Target, an archaeal nucleoside-triphosphatase (DRN25_02930), possibly one domain of it: MKVLITGRPQSGKTTLCKKVFHFLQSKITIGGMITEEIRENNRRMGFKLIDLISGKTGILAHVNIKGRKIGKYYVNIENLENIGIKALERAENSDLIIIDEIGPMELLSRKFNDKVIELFSQKRDILATIHYRIKHPIKNMKDVEIYFLNEKNREQITFKVIKKFGG

Starting binder, a 72-residue minibinder: QKPRRFTKEDLDWLERIFKELLKKTPGGDSKEAWKIMEPIMEEMNRLLSNGTEEELEEYKKEVEEEVEKMPQ

The two are predicted to dock like this:
């Protein structure tokens, strides 16, 4: 079963993934990656990757690093591949794989994109988030349920996802 | 001590409680219902790990009574 969460920026996609992880991690094995904001003085400065199994972290993107530019951020493709792809590989034997987020920064890496397609093509349980503007072949794959997250439905969708993977 | 998993019955019960909370919150505000739901889910998880079946069932009854008493 594959669940794909989309929605506009700040719709709570990462919060949903964290809540699912929090409530299910003692009941099922969960691996994969989550992306968190890096903030300074209430300003968003970048994003960091977190490997859910190993706990390893690294900067994905930041205003003040070397890397490929997207908007105001510079993307560290090496960290995406060395931490993000490794997190997905580590998760291959997990009951649930979380992939947060499939977005413009992550898709700068062809290796990351190939790994996402590989995982979605397999018989696996996946909870993934995707940037709302990204058109991606995984949206049309077999057994993919897509939800558009907003302020009114966020909590209901979060509980539905917990029930789908917790039962 | 090994925590036990949520049963289908536990999750169905949680879903019923969430639906009742939506009826009790102004305008069916799922954010407000979730604020109440979140500590309920946390306590159930704790009881599944460290409690007895009898304690879990007693907690469920307490939750049902508290939700019933809530004003709309």
């Amino acid at each position: 079963m594959k669940v794909l969460i989309t929605g506009r920026p700040q719709s709570g996609k990462t919060t949903l993934c964290k809540k699912v992880f929090h409530f299910l991690q003692s009941k099922i094995t969960i691996g994969g990656m989550i992306t968190e904001e890096i903030r300074e003085n209430n300003r968003r400065m970048g994003f960091k990757l977190i490997d859910l199994i190993s706990g390893k972290t690294g900067i994905l993107a930041h205003v003040n690093i070397k890397g490929r530019k997207i908007g105001k951020y510079y993307v560290n493709i090496e960290n995406l591949e060395n931490i993000g792809i490794k997190a997905l590989e580590r998760a291959e034997n997990s009951d649930l794989i979380i992939i947060d987020e499939i977005g413009p920064m992550e898709l700068l890496s062809r290796k990351f994109n190939d790994k996402v397609i590989e995982l979605f093509s397999q018989k696996r349980d996946i909870l993934a988030t995707i940037h709302y503007r990204i058109k991606h072949p995984i949206k049309n794959m077999k057994d993919v349920e897509i939800y558009f997250l907003n302020e009114k439905n966020r909590e209901q969708i979060t509980f539905k996802v917990i029930k789908k993977f917790g039962g | 001590q090994k925590p036990r998993r949520f049963t289908k019955e536990d999750l169905d019960w949680l879903e019923r409680i969430f639906k009742e909370l939506l009826k009790k919150t102004p305008g069916g505000d799922s954010k407000e219902a979730w604020k109440i739901m979140e500590p309920i889910m946390e306590e159930m998880n704790r009881l599944l790990s460290n409690g007895t079946e009898e304690e879990l069932e007693e907690y469920k009854k307490e939750v049902e009574e508290e939700v019933e008493k809530m004003p709309q």

The site spans two helical stretches of the target, K19 to Q25 and E155 to G166, along with the loop from S26 to T29, D95 and the terminal G167. Every structure and binding outcome described here is computed, and none is measured. The starting design has no reliably predicted position on the target.

The first step makes E15→Q and F18→T in the binder's first helix. Of the two, the starting design and this variant, the better predicted binder is the starting design. The edits remove a charge and an aromatic ring, but neither design docks convincingly, so contacts cannot explain the difference. Both edits are dropped.

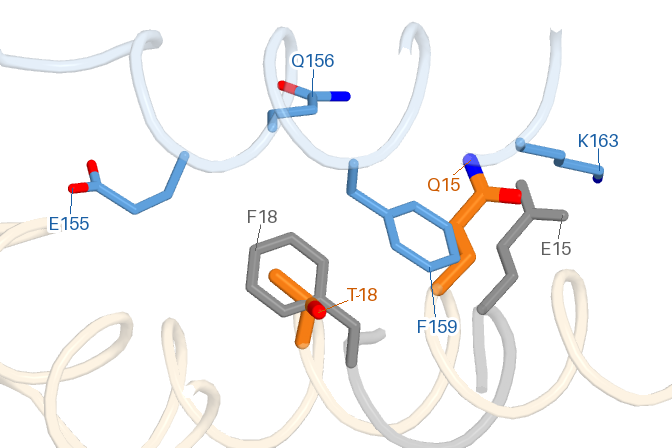
E15→Q and F18→T near target E155, Q156, F159 and K163, with old side chains in gray, new ones in orange and target residues in blue. Here and below, any dashes link polar atoms that lie close in one sampled model; some don't hold up in repeat predictions, and the text doesn't count them.

The thing to know about L22→R, also in the first helix, is that it leaves the predicted interaction about where it was. Trading a hydrophobic side chain for a long, charged one still gives no dependable pose, and the starting design remains the best design so far.

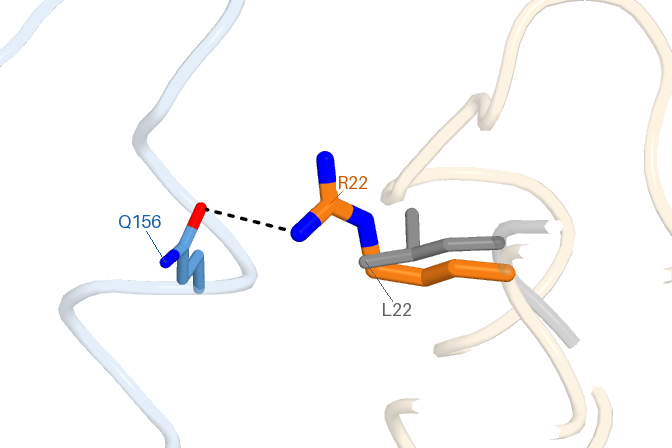
L22→R with target Q156.

On the matter of R4→K, in the binder's opening loop, predicted binding improves. The binder now settles on the target, with a backbone hydrogen bond between position 4 and target K27. The charge is unchanged and the bond uses the main chain, so the contact does not say why lysine does better. The edit is kept.

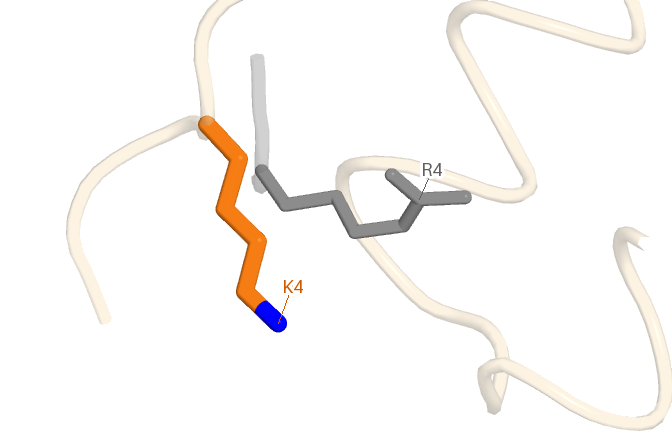
R4→K, with no target residue near enough to be drawn.

Predicted affinity after R5→W, next along that loop, is reduced. R5 lies against target I28, forms a salt bridge with D95 and hydrogen bonds to the backbone of G167. Tryptophan cannot supply the charge, which may be why the pose becomes uncertain. R5 stays.

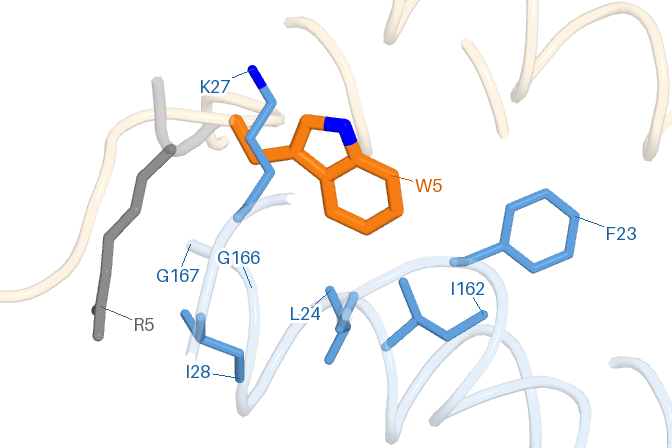
R5→W among target residues including K27, I28 and G167.

The next step is L11→W in the first helix, and between the best design so far and this variant, the prediction favors the variant. Leucine touches only target K163, whereas tryptophan reaches F23, F159, I162, K163, G166 and G167. The broad ring probably covers a largely nonpolar surface that leucine leaves open. Elsewhere, binder F18 comes onto target F159, binder N45 exchanges its packing and backbone bond with target K27 for a side-chain hydrogen bond, and binder R5 loses its salt bridge. W11 is carried forward.

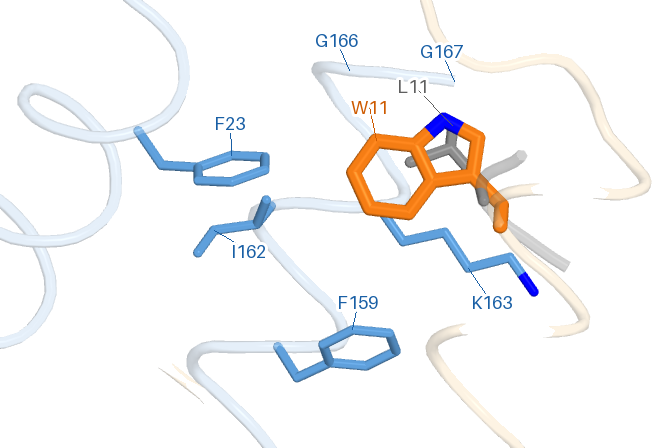
L11→W with target F23, F159, I162, K163, G166 and G167.

N45→D, in the second helix, weakens the modelled interaction. Asparagine rests on target F23 and hydrogen bonds to its backbone and to K27. Aspartate gains a salt bridge and packing with K27 but loses both F23 contacts. Unlike the amide, its carboxylate cannot donate a hydrogen bond, and the new ion pair apparently does not make up for that. N45 stays.

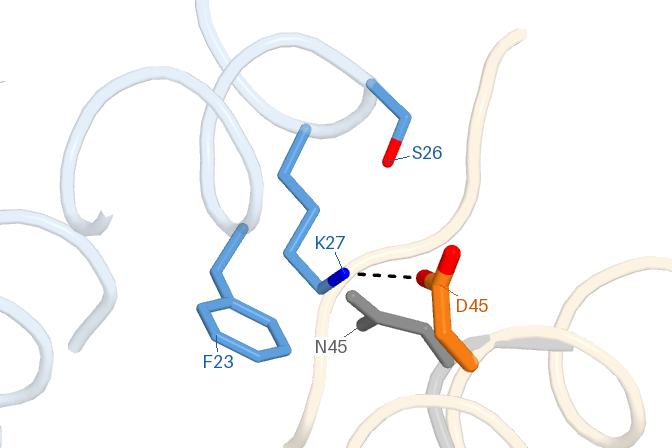
N45→D with target F23, S26 and K27.

With F6→Y, in the opening loop, predicted binding suffers badly. F6 sits against target F23 and K27, and with tyrosine no reliable pose remains. The only addition is a hydroxyl, so the spot may lack room for it or a partner to bond with it. F6 is retained.

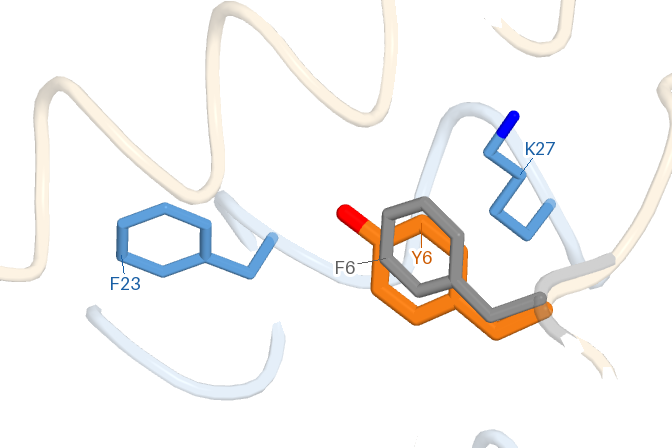
F6→Y with target F23 and K27.

Expected affinity after W34→L, in the second helix, is greatly reduced. W34 bridges both target helices, touching K19, E155, T158, F159 and I162. Leucine is hydrophobic too, but probably too small to span them, and the variant no longer docks with confidence. W34 stays.

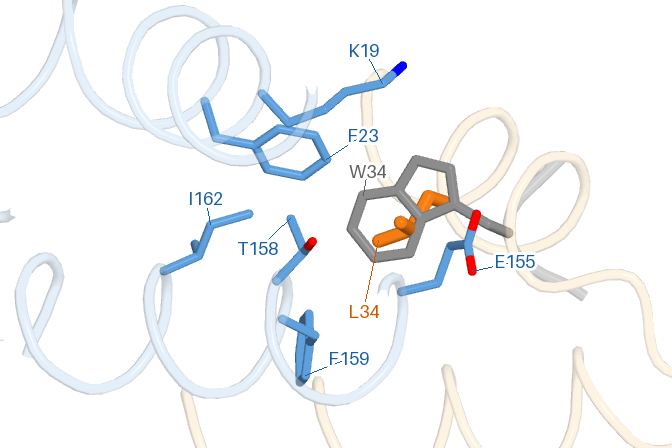
W34→L with target K19, F23, E155, T158, F159 and I162.

Another step in the opening loop makes R5→A, and the best design so far is by a wide margin the better predicted binder. By now R5 only grazes target K27, I28, F165 and G166, yet alanine leaves the pose unresolved. Such light contacts do not explain the loss. Since tryptophan also does worse, arginine's charge may matter even without a steady salt bridge, and R5 is kept.

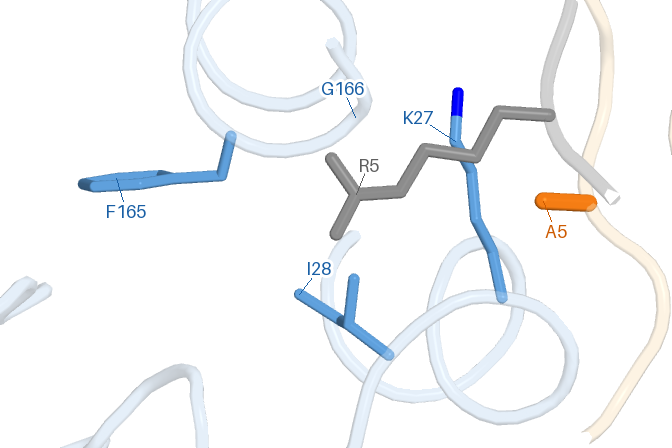
R5→A with target K27, I28, F165 and G166.

E15→Q, this time on its own, sharply weakens the predicted interaction. E15 lies along target F159 and forms a salt bridge with K163. Glutamine has nearly the same shape but no charge, and the binder loses its defined position, which points to the ion pair as the important feature. E15 stays.

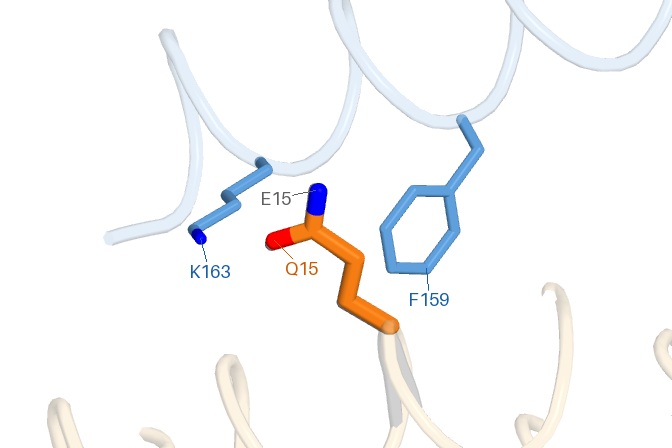
E15→Q, overlaid on the earlier design's pose, with target F159 and K163.

As for N45→H, computed binding falls steeply. No trustworthy pose replaces the one in which asparagine bonds to target K27 and the backbone of F23. Histidine can also donate and accept hydrogen bonds, so taken with the aspartate result, this suggests that both the amide's size and its bonding pattern matter. N45 stays again.

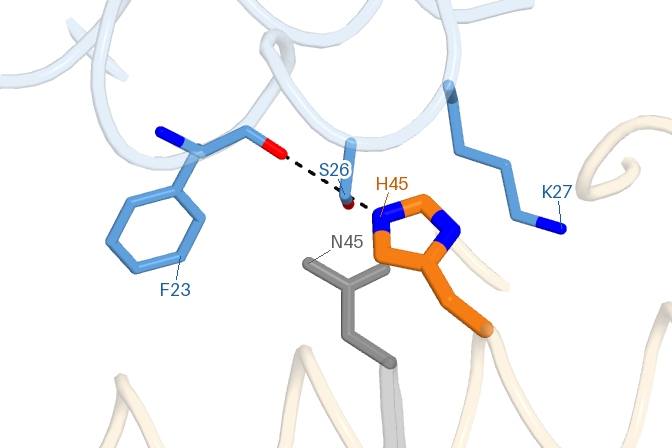
N45→H with target F23, S26 and K27.

After P3→G, M37→L and Y59→K together, predicted affinity is improved. In the opening loop, P3 leans on target K27, whereas G3 makes a backbone-to-backbone hydrogen bond with S26. Glycine has the flexibility and the backbone NH that proline lacks. In the second helix, L37 touches target F159 just as methionine does, while position 59, in the third helix, has no lasting target contact either way. Binder K2 gains packing on target K27 as F6 loses it, and binder L22 leaves target Q156. All three edits are kept, and none can be credited alone.

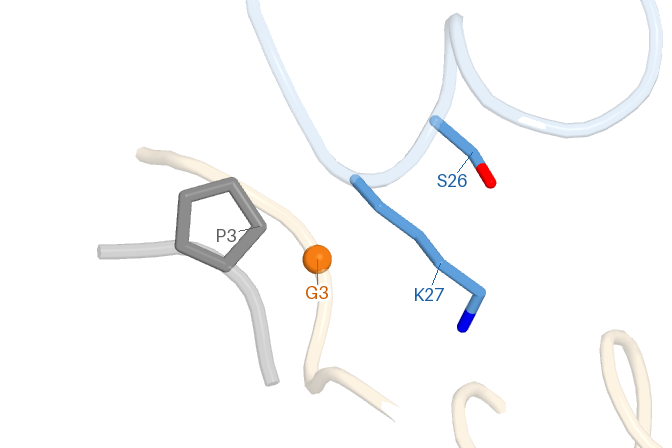
P3→G with target S26 and K27.

The following step combines D12→A, F18→H and S30→A, and of the two designs, the best design so far is predicted to bind far better. In the first helix, D12 pairs with target K163 and F18 rests on E155, Q156 and F159. In the second, S30 hydrogen bonds to target E155 and Q156. The variant gives up a charge, a nonpolar ring and a hydroxyl at once, and has no dependable pose. The cause cannot be narrowed to one edit, and all are dropped.

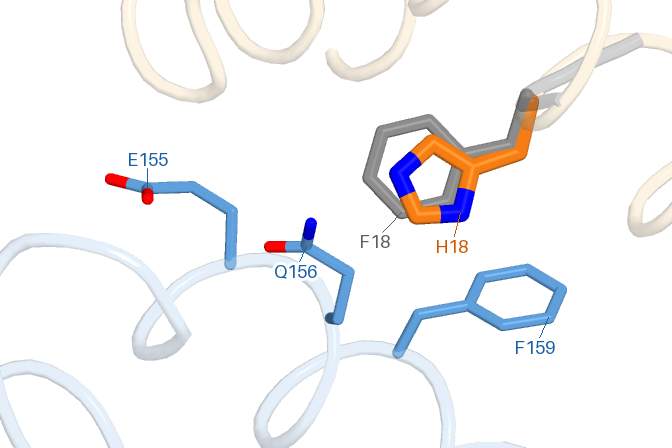
F18→H, overlaid on the earlier design's pose, with target E155, Q156 and F159.

Together, E15→L, F18→K and M41→I greatly weaken the modelled interaction. Binder E15, F18 and the second helix's M41 all touch target F159, and M41 also reaches F23 and I162. The edits remove the E15 salt bridge, put a charge beside an aromatic surface and replace a flexible side chain with a branched one. The pose becomes uncertain. Losing E15's charge could be enough, judging by glutamine, so little follows about the other two edits. None is kept.

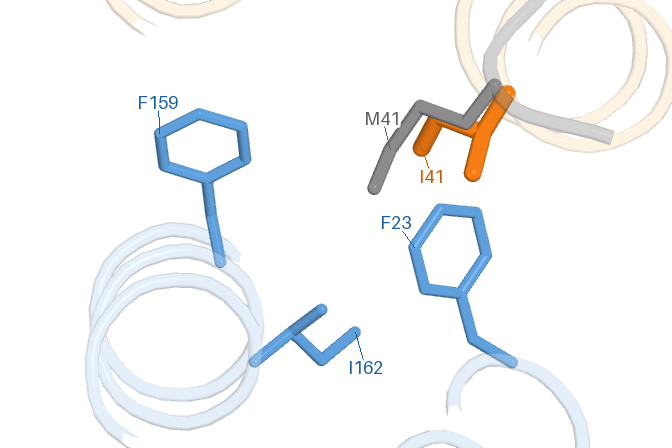
M41→I, overlaid on the earlier design's pose, with target F23, F159 and I162.

With E42→F, in the second helix, predicted binding improves. Glutamate only brushes target F23, while phenylalanine settles against it, plausibly because a ring suits that nonpolar neighbor better than a carboxylate does. Binder G3 adds a backbone hydrogen bond with target K27, and binder W11 moves off target F23. F42 is carried forward.

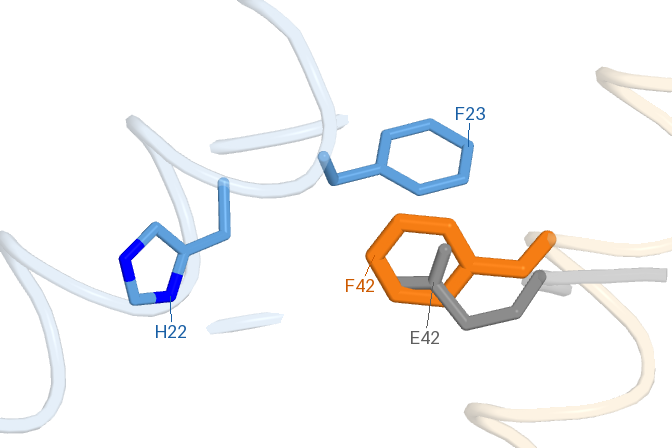
E42→F with target H22 and F23.

Expected affinity after K2→L and P39→A is improved. In the opening loop, K2 touches target K27 and forms a salt bridge with D95. Leucine gives up that ion pair but contacts both K27 and I28. Position 39 has no steady target contact before or after, though removing a proline may stabilize the second helix. Binder W11 gains target L24 and a hydrogen bond to the G166 backbone, and binder L22 gains target E155. Binder G3, F6 and F18 lose contacts with target K27, F23 and Q156, respectively. Both edits are kept, with their separate effects unknown.

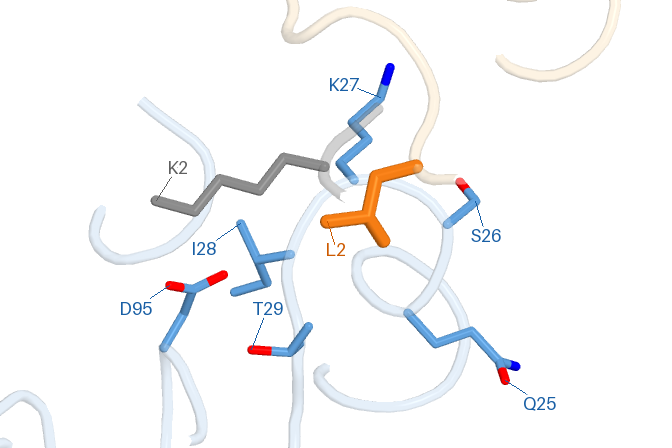
K2→L with target residues including K27, I28 and D95.

The best design overall carries K2→L, P3→G, R4→K, L11→W, M37→L, P39→A, E42→F and Y59→K. It has a confidently modelled interface and is predicted to bind far better than the start.

Final binder: QLGKRFTKEDWDWLERIFKELLKKTPGGDSKEAWKILEAIMFEMNRLLSNGTEEELEEKKKEVEEEVEKMPQ

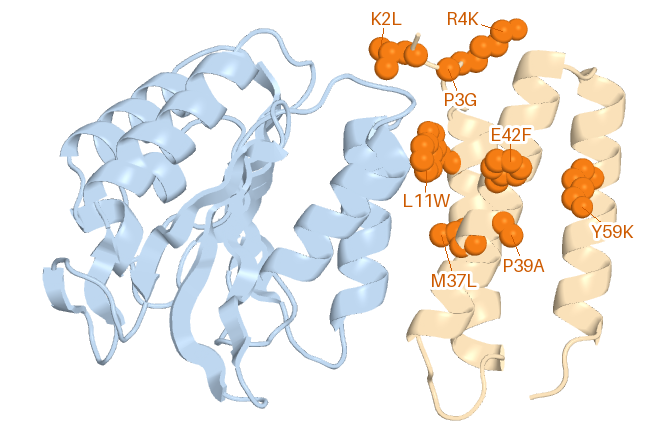
The whole final complex, with the target in pale blue, the binder in pale orange and side chains that differ from the start as orange spheres.

For this target, the predictions favor large hydrophobic side chains over the patch formed by its F23, F159 and I162. Tryptophan beats leucine at both binder positions 11 and 34, with L14, F18, L37 and M41 packing around them. Phenylalanine also beats glutamate at 42, although it is not among the final model's contacts.

Around that patch, they favor specific polar partners. Binder E15 and D12 pair with target K163, with the clearest evidence for E15. Binder S30 and W34 hydrogen bond to target E155, binder E38 to target H22, and binder N45 to target K27. The opening loop does best with L2 against target K27 and I28, G3 and K4 making backbone bonds to target S26 and K27, arginine at 5 and phenylalanine at 6.

The predictions argue against shrinking the tryptophans, neutralizing E15, adding a hydroxyl to F6, or replacing R5 or N45 with the residues tried. They also caution against judging an edit by its salt bridges alone, since D45 gains one and does worse, while the variant carrying L2 gives one up and does better.